The target is a carrier domain-containing protein from a member of the Planctomycetota, and the binder is a 93-residue minibinder. Carrier domains ferry covalently attached intermediates between enzymes. The structures and the outcomes below are all computed; no affinity was measured.

Target sequence: MTPSIADAVTTTIRSVLRDTGRDGREITPASVLAADIGLDSLDLAQTIVLLERSLGIDPFRSAPTTGSRPPLRTVSDLIAIYTSALNDSLDHS
Starting binder sequence: MEELEEVIKILSEEDLELLRAFIRVNFLPEGPSIEKLHKLFRAISEMAKEKGATFPYNIEEYEGFTEEELEELGREILEFIEKRLEEIAKESQ

In silico complex, binder last:
């Protein structure tokens, strides 16, 4: 049974927070990664590394050109990027 | 840049993967800035310190850089990281 993208993102964020003693925070799609959850820029980078390993998807492999990627402010933003990348890989027929 | 390239050679695969994610996700999107460069160099300096080395940098050297120059610098650093990660992958063959 493969977890949903939303479940994988939430679980990974909790894992990053647990490693630094910050677990137990509420995480919802509307949660702001920095302000509400407290992920700094290195925490976010670590989350991305772990998500790539758990999902097998790297939506950041291609370096972005100017303004081509939505900003990563909230949990839902992160879910959307991985959901879009998964759909693109499934649509290659 | 020779000092940075030398430090990258001693960092672990885990360190390099984290730096790669930071550059792709935090540094390059929405335009690089001197503040983001300072965060990047600070992270590299801390990683070097853990390996018993130093990464001296003077952020003031970059205060005159344009956004385009900072972007070029970030992409160059990313190239060094990706090259080293490829070398590590080959060593594990």
């Amino acid at each position: 049974m493969t977890p949903s993208i939303a479940d994988a993102v939430t679980t990974t964020i909790r894992s990053v927070l647990r490693d630094t003693g910050r677990d137990g925070r509420e995480i919802t799609p509307a949660s702001v990664l920095a302000a509400d959850i407290g992920l700094d820029s290195l925490d976010l980078a670590q989350t991305i590394v772990l998500l790539e390993r758990s999902l097998g998807i790297d939506p950041f492999r291609s370096a972005p050109t100017t303004g081509s990627r939505p900003p990563l402010r909230t949990v839902s933003d992160l879910i959307a990027i991985y959901t879009s990348a998964l759909n693109d890989s499934l649509d290659h027929s | 840049m020779e000092e940075l390239e030398e430090v990258i050679k001693i960092l672990s695969e885990e360190d390099l993967e984290l730096l790669r994610a930071f550059i792709r996700v935090n540094f390059l999107p929405e335009g690089p800035s001197i503040e983001k460069l300072h965060k990047l160099f600070r992270a590299i300096s801390e990683m070097a310190k853990e390996k018993g080395a130093t990464f001296p940098y003077n952020i003031e050297e970059y205060e005159g850089f344009t956004e385009e120059e900072l972007e070029e610098l970030g992409r160059e650093i990313l190239e060094f990281i990706e090259k080293r990660l490829e070398e590590i992958a080959k060593e594990s063959q």

The site poses a mixed chemical problem. One part is a helical surface on the target where Leu42, Leu44, Ala45, Ile48 and Val49 offer greasy contacts, with polar Ser41 at one edge and charged Glu52 and Arg53 at the other. Beside it lie loops carrying Asp58, Phe60, Arg61, Pro64, Arg69, Pro70, Pro71 and Leu72, a blend of charge, ring surfaces and exposed backbone. A binder has to cover the greasy part without leaving the charged groups unanswered.

The starting design meets this surface mainly with its second helix. There the binder's Glu17 forms a salt bridge with the target's Arg53, its Arg24 does the same with Asp58, and its Leu18, Ala21, Phe22 and Val25 cover the target's helical patch. The binder's Ala43, on helix 3, touches the target's Leu42.

**Step 1: isoleucine 34 to leucine**

The isoleucine 34 to leucine form of the binder was predicted to grip the target about as tightly as the starting design, which remained the template. Residue 34 sits on the binder's helix 3 and had no steady contact with the target either before or after. The substitution swaps one greasy side chain for another of equal size, so a small effect is unsurprising. The backbone hydrogen bond from the binder's Arg24 to the target's Arg69 was lost in the new model, without a clear change in rank.

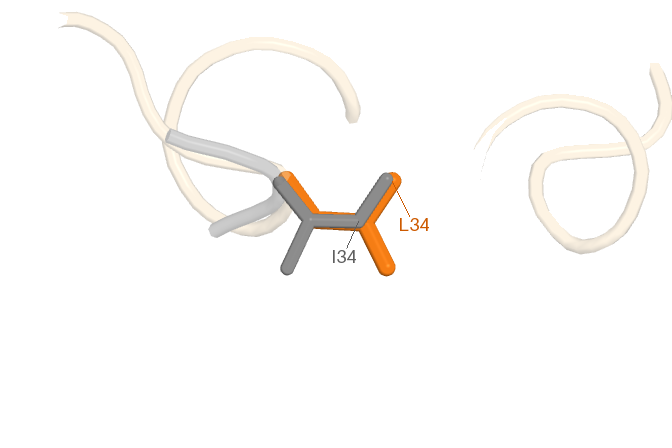
Close-up of isoleucine 34 to leucine, with the old side chain in gray and the new one in orange; no target residue, which would be blue, is close enough to be drawn. These views use one predicted model apiece and draw its polar contacts as dashes; the description keeps to bonds found in a majority of the models.

**Step 2: alanine 21 to lysine, with arginine 24 to lysine**

With both substitutions in place, computed target engagement was greatly reduced relative to the template, which was left unchanged. In the template, the binder's Ala21 nestled against the target's Ala45 and Ile48, while its Arg24 bridged to Asp58 and lay against Phe60 and Arg61. The double variant gave no reliable model of the complex, so its new contacts cannot be read. A likely factor is the long, charged lysine at position 21, facing a greasy patch that had accommodated a small alanine. The pair cannot say how much each lysine contributed.

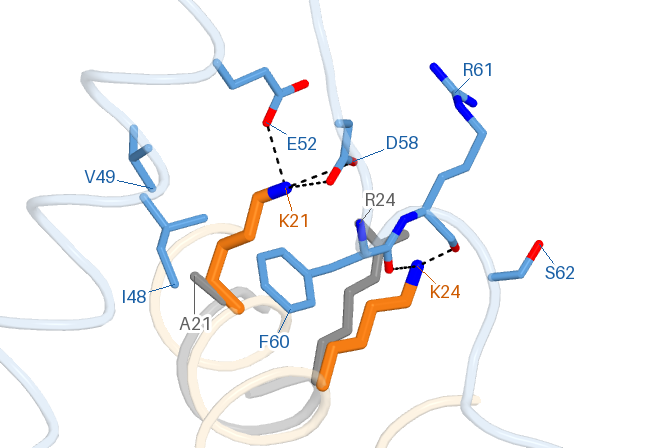
Close-up of alanine 21 to lysine and arginine 24 to lysine, with the target's Ile48, Val49, Glu52, Asp58, Phe60, Arg61 and Ser62.

**Step 3: asparagine 26 to phenylalanine**

In simulations of the complex, the phenylalanine 26 variant was predicted to bind more favorably than the template, and it became the new template. Residue 26 is on the binder's helix 2. The asparagine had touched the target's Ser41 and hydrogen-bonded to its backbone. The phenylalanine gave up that bond but reached Ser41, Leu44, Ala45, Ile48 and Leu72. The probable reason is that a large greasy ring suits this mostly greasy surface better than a small polar group. Nearby contacts also shifted: the binder's Glu30 now formed a salt bridge with the target's Arg69.

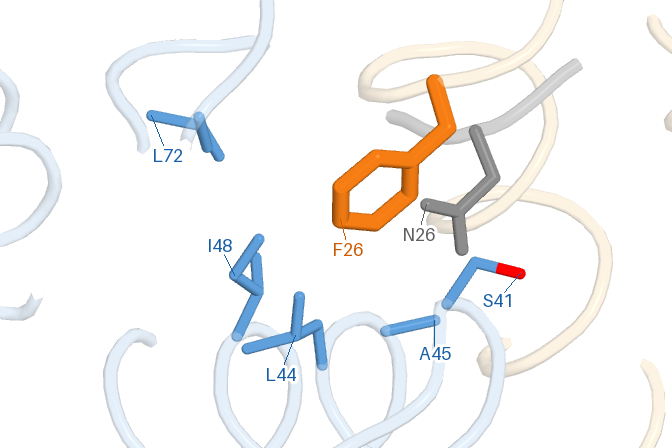
Close-up of asparagine 26 to phenylalanine, with the target's Ser41, Leu44, Ala45, Ile48 and Leu72.

**Step 4: proline 29 to tyrosine**

Introduced into the template, proline 29 to tyrosine produced a predicted gain in binding to the target, and the tyrosine was carried forward. Near the end of the binder's helix 2, the proline had rested on the target's Pro64 and Arg69. The tyrosine kept both contacts and added Phe60, Pro70 and Ile81, and its side chain hydrogen-bonded to the backbone of Pro70. Tyrosine plausibly suits this loop because it pairs a broad aromatic ring with a polar hydroxyl. The gain came even though the salt bridge between the binder's Glu30 and the target's Arg69 disappeared.

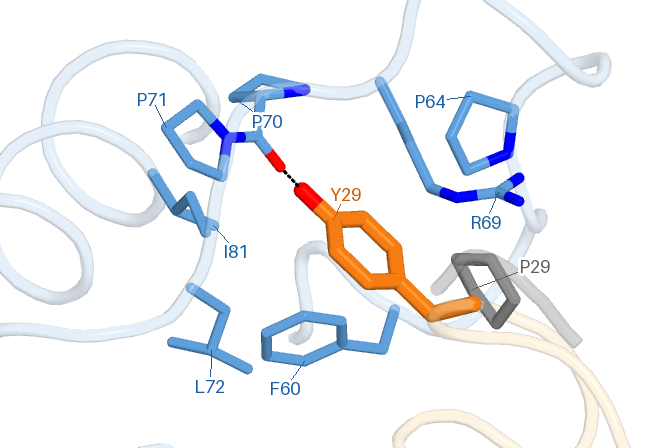
Close-up of proline 29 to tyrosine, with the target's Phe60, Pro64, Arg69, Pro70, Pro71, Leu72 and Ile81.

**Step 5: glutamate 30 to leucine**

What glutamate 30 to leucine produced, where the target is concerned, was essentially unaltered predicted binding, and the template stood. This residue follows Tyr29 on the binder's helix 2. The glutamate had only grazed the target's Leu72; the leucine made firmer contact with it. One more greasy contact at this edge was perhaps too small a change to register.

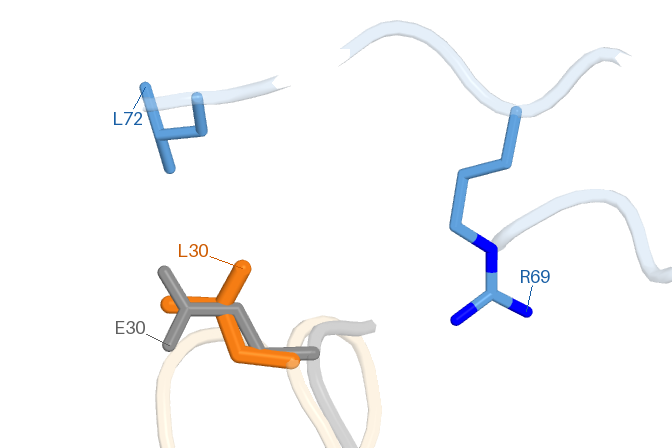
Close-up of glutamate 30 to leucine, with the target's Arg69 and Leu72.

**Step 6: phenylalanine 22 to histidine**

Phenylalanine 22 to histidine modified the middle of the binder's helix 2, and the predicted affinity for the target held about steady; the template was not replaced. Both side chains lay against the target's Ser41 and Leu42, and the histidine added a hydrogen bond to Ser41. The likely reading is that this polar contact offset the loss of a greasier ring.

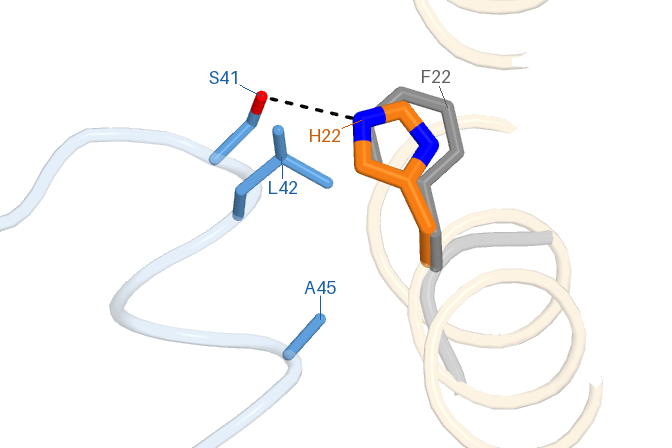
Close-up of phenylalanine 22 to histidine, with the target's Ser41, Leu42 and Ala45.

**Step 7: tyrosine 29 to valine**

The valine 29 form of the binder was predicted to grip the target less tightly, so the template kept its tyrosine. Valine still touched the target's Pro64 and Arg69 but lost Phe60, Pro70 and Ile81, along with the hydrogen bonds to Arg69 and to the backbone of Pro70. The binder's Arg75 gained a hydrogen bond to the backbone of Pro64, evidently not enough to compensate. Valine is probably too small, and has no polar group to replace the hydroxyl.

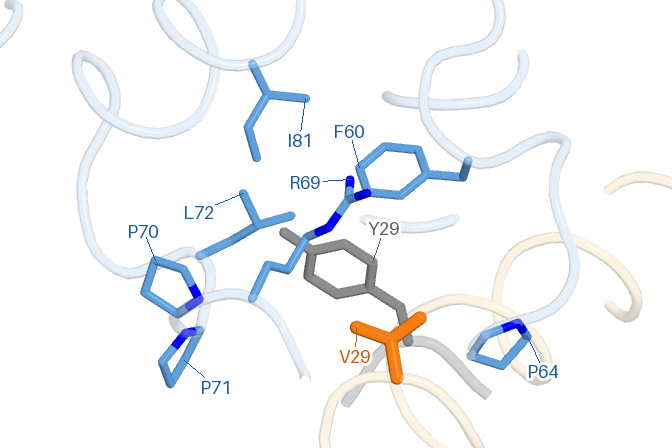
Close-up of tyrosine 29 to valine, with the target's Phe60, Pro64, Arg69, Pro70, Pro71, Leu72 and Ile81.

**Step 8: glutamate 68 to arginine, with glutamate 71 to arginine**

The computed effect of this pair on target engagement was an improvement relative to the template, and both arginines were carried forward. Both positions are on the binder's helix 5, and neither had a steady target contact before or after. The only recorded gain was elsewhere, where the binder's Phe22 now also met the target's Ala45. The contacts do not explain the result. The swap reverses two charges, so a longer-range electrostatic effect is possible, but nothing here demonstrates it or separates the two substitutions.

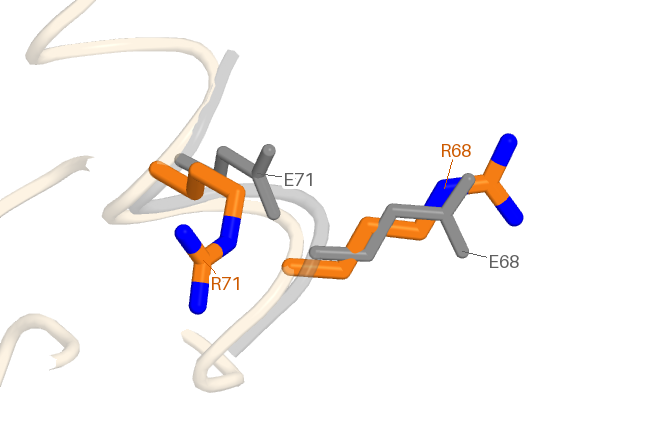
Close-up of glutamate 68 to arginine and glutamate 71 to arginine; no target residue is close enough to be drawn.

**Step 9: proline 56 to valine**

In simulations of the complex, the valine 56 variant was predicted to bind about as favorably as the template, which stayed in place. Residue 56 lies in a binder loop, without steady target contact in either form. Its distance from the interface probably accounts for the small effect.

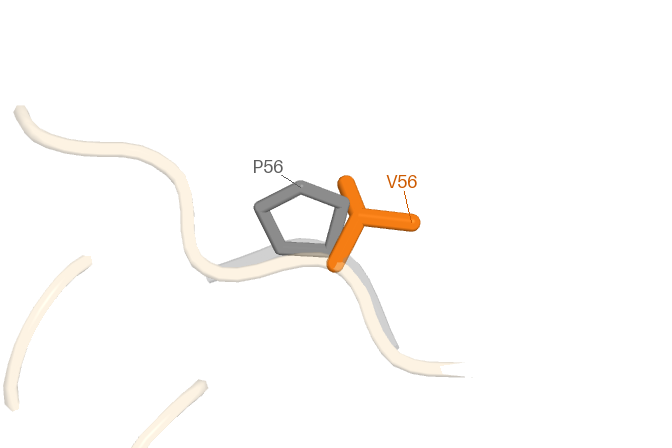
Close-up of proline 56 to valine; no target residue is close enough to be drawn.

**Step 10: phenylalanine 22 to tryptophan, with tyrosine 29 to leucine**

Introduced into the template together, these two substitutions produced a predicted loss in binding to the target, and neither was adopted. Tryptophan 22 kept the phenylalanine's contacts with the target's Ser41, Leu42 and Ala45 and added a hydrogen bond to Ser41. Leucine 29 kept only Phe60 and Pro64 of the tyrosine's packing partners, and lost the side-chain hydrogen bond to the backbone of Pro70. The loss at position 29 is the likelier cause, in line with the valine result, but the tryptophan was not tested alone.

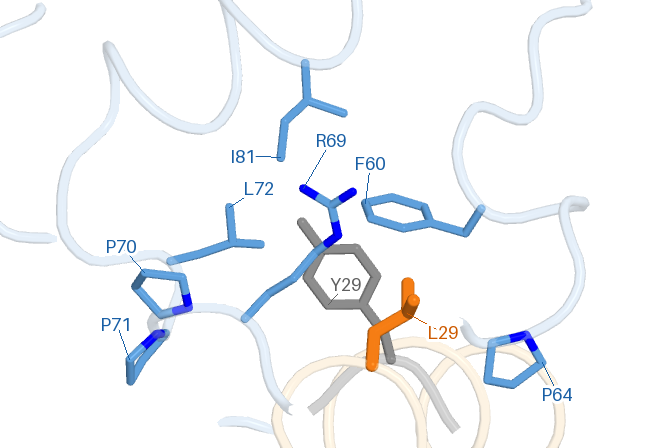
Close-up of tyrosine 29 to leucine, with the target's Phe60, Pro64, Arg69, Pro70, Pro71, Leu72 and Ile81.

**Step 11: leucine 28 to methionine, with glutamate 30 to aspartate**

What this pair produced, where the target is concerned, was roughly unaltered predicted binding, and the template was retained. On the binder's helix 2, methionine 28 settled against the target's Ala63, which leucine had only grazed. Aspartate 30 kept a slight touch on Arg69 but lost the one on Leu72. Both changes preserve the general character of the side chain, which may be why little moved.

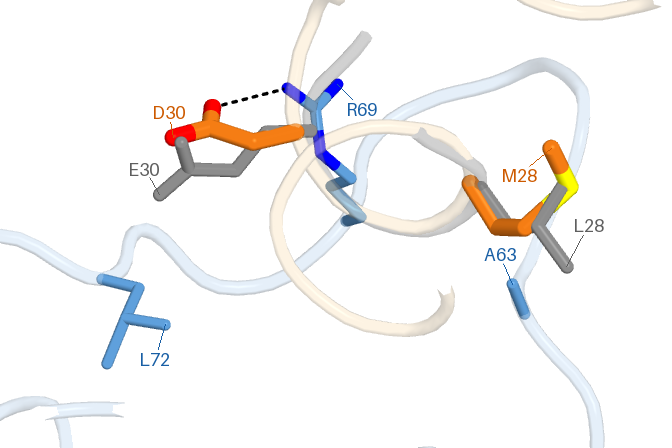
Close-up of leucine 28 to methionine and glutamate 30 to aspartate, with the target's Ala63, Arg69 and Leu72.

**Step 12: methionine 1 to serine, histidine 38 to aspartate and lysine 39 to valine**

Through these three substitutions the binder's predicted affinity for the target rose, and all three entered the template. Residues 1 and 38 had no steady target contact in either form. On helix 3, Lys39 had formed a salt bridge with the target's Asp40 and covered Leu42; valine kept only the Leu42 contact. A greasy side chain does suit Leu42, but the lost salt bridge leaves the gain only partly explained, and the three changes cannot be credited separately.

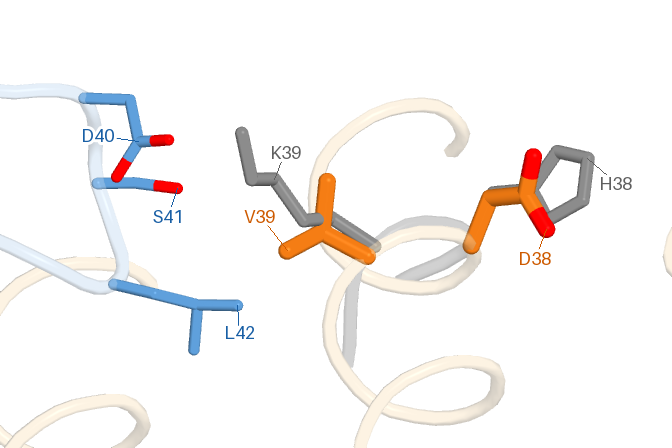
Close-up of histidine 38 to aspartate and lysine 39 to valine, with the target's Asp40, Ser41 and Leu42.

**Step 13: phenylalanine 22 to alanine, with tyrosine 29 to glutamate**

The binder carrying both substitutions was predicted to grip the target far less tightly, and the template was unchanged. Alanine 22 only skimmed the target's Ser41, Leu42 and Ala45. Glutamate 29 formed a salt bridge with Arg69 but lost the tyrosine's packing and its hydrogen bond to the backbone of Pro70. Removing two aromatic rings at once probably stripped away too much contact, though the shares remain unknown.

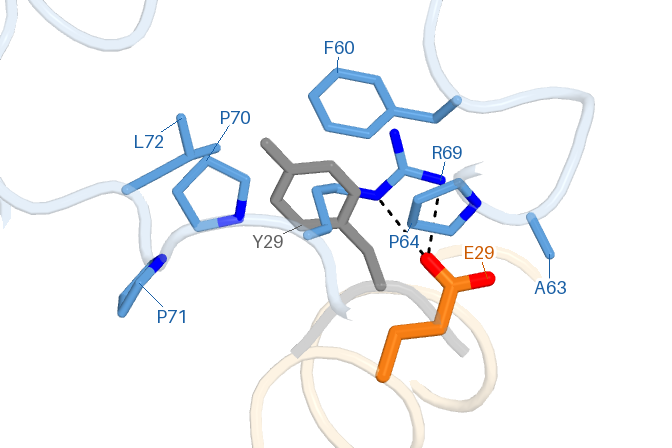
Close-up of tyrosine 29 to glutamate, with the target's Phe60, Ala63, Pro64, Arg69, Pro70, Pro71 and Leu72.

**Step 14: leucine 18 to isoleucine, arginine 24 to serine and alanine 43 to isoleucine**

The computed effect of this trio on target engagement was a large reduction relative to the template, which was kept. Isoleucine 18 and isoleucine 43 made only glancing contact where leucine and alanine had sat firmly. Serine 24 still touched the target's Phe60 but lost the salt bridge with Asp58. Serine's lack of charge offers one plausible cause; the trio does not isolate it.

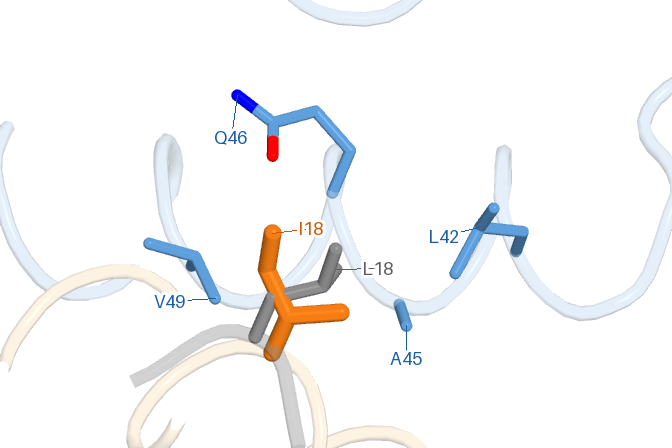
Close-up of leucine 18 to isoleucine, with the target's Leu42, Ala45, Gln46 and Val49.

**Step 15: glutamate 17 to aspartate, leucine 18 to methionine and alanine 21 to valine**

In simulations of the complex, this triple variant was predicted to bind far less favorably than the template, which again stood. Aspartate 17 kept the salt bridge with the target's Arg53, and valine 21 touched more residues than alanine had: Ala45, Ile48 and Val49. Methionine 18, however, made only light contact, and the binder's Tyr29 lost its hydrogen bond to the backbone of Pro70. Added bulk at position 21 may have disturbed the fit, but the contacts do not settle which change mattered.

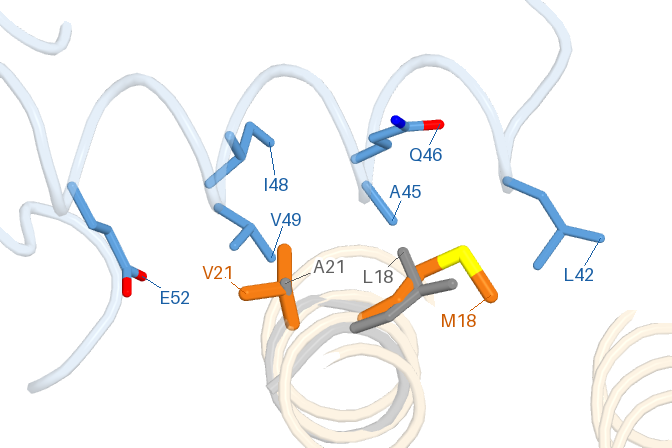
Close-up of leucine 18 to methionine and alanine 21 to valine, with the target's Leu42, Ala45, Gln46, Ile48, Val49 and Glu52.

**Step 16: arginine 24 to glutamate**

Introduced into the template, arginine 24 to glutamate produced a predicted loss in binding to the target, and the arginine stayed. The arginine had bridged to the target's Asp58 and lain against Phe60 and Arg61. Glutamate lost all of this and placed a negative charge near Asp58, so repulsion between like charges is the probable reason.

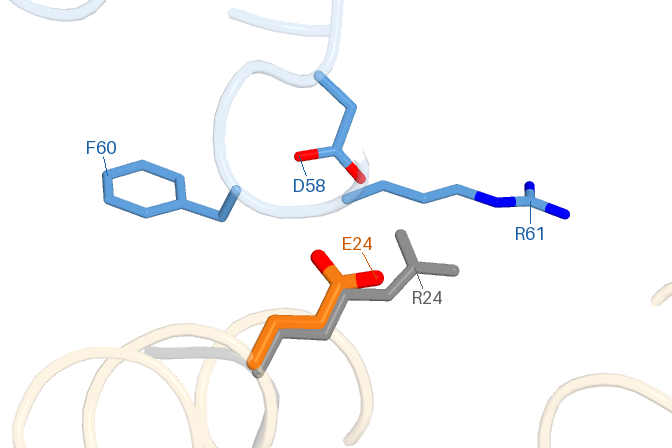
Close-up of arginine 24 to glutamate, with the target's Asp58, Phe60 and Arg61.

**The final design and what the site wants**

The best design overall was the template set at step 12, predicted to bind far better than the starting design.

Final binder sequence: SEELEEVIKILSEEDLELLRAFIRVFFLYEGPSIEKLDVLFRAISEMAKEKGATFPYNIEEYEGFTERELRELGREILEFIEKRLEEIAKESQ

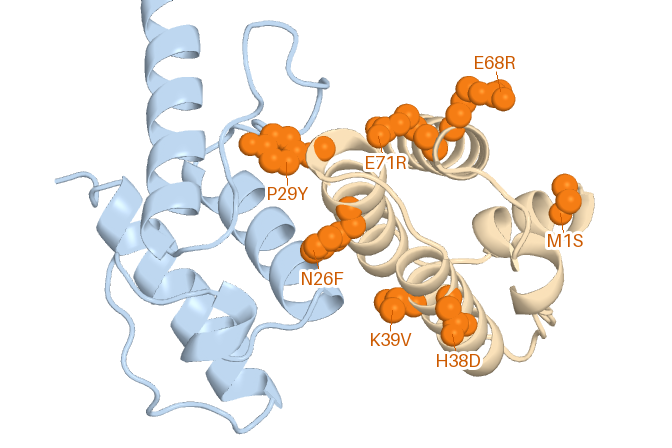
The whole final complex, with the target in pale blue, the binder in pale orange and the side chains that differ from the starting design as orange spheres.

The predictions favor a binder whose second helix carries most of the interface. Position 29 has the clearest lesson: tyrosine, with its ring and hydroxyl, outranked proline and valine in single tests, and leucine and glutamate fell short in combinations. Position 26 favored a large aromatic ring over asparagine against the target's greasy patch. Position 24 favored a positive charge opposite Asp58. Glutamate there was worse by itself, and serine failed only in company; lysine did too, so arginine's advantage over it is unproven.

Position 22 tolerated histidine in place of phenylalanine, while alanine appeared only in a much weaker pair. Leucine 18 and the small alanine 21 are best left alone, since every combination that altered either was far worse, though no single test assigns the blame. Glutamate 17 is worth keeping for its salt bridge with the target's Arg53, and position 39 accepted valine against Leu42. Position 30 was forgiving. The helix 5 arginines belong in the design on rank alone, their mechanism unexplained. Above all, the predictions advise against trading aromatic surface near the target's loops for small side chains, or placing negative charge beside Asp58.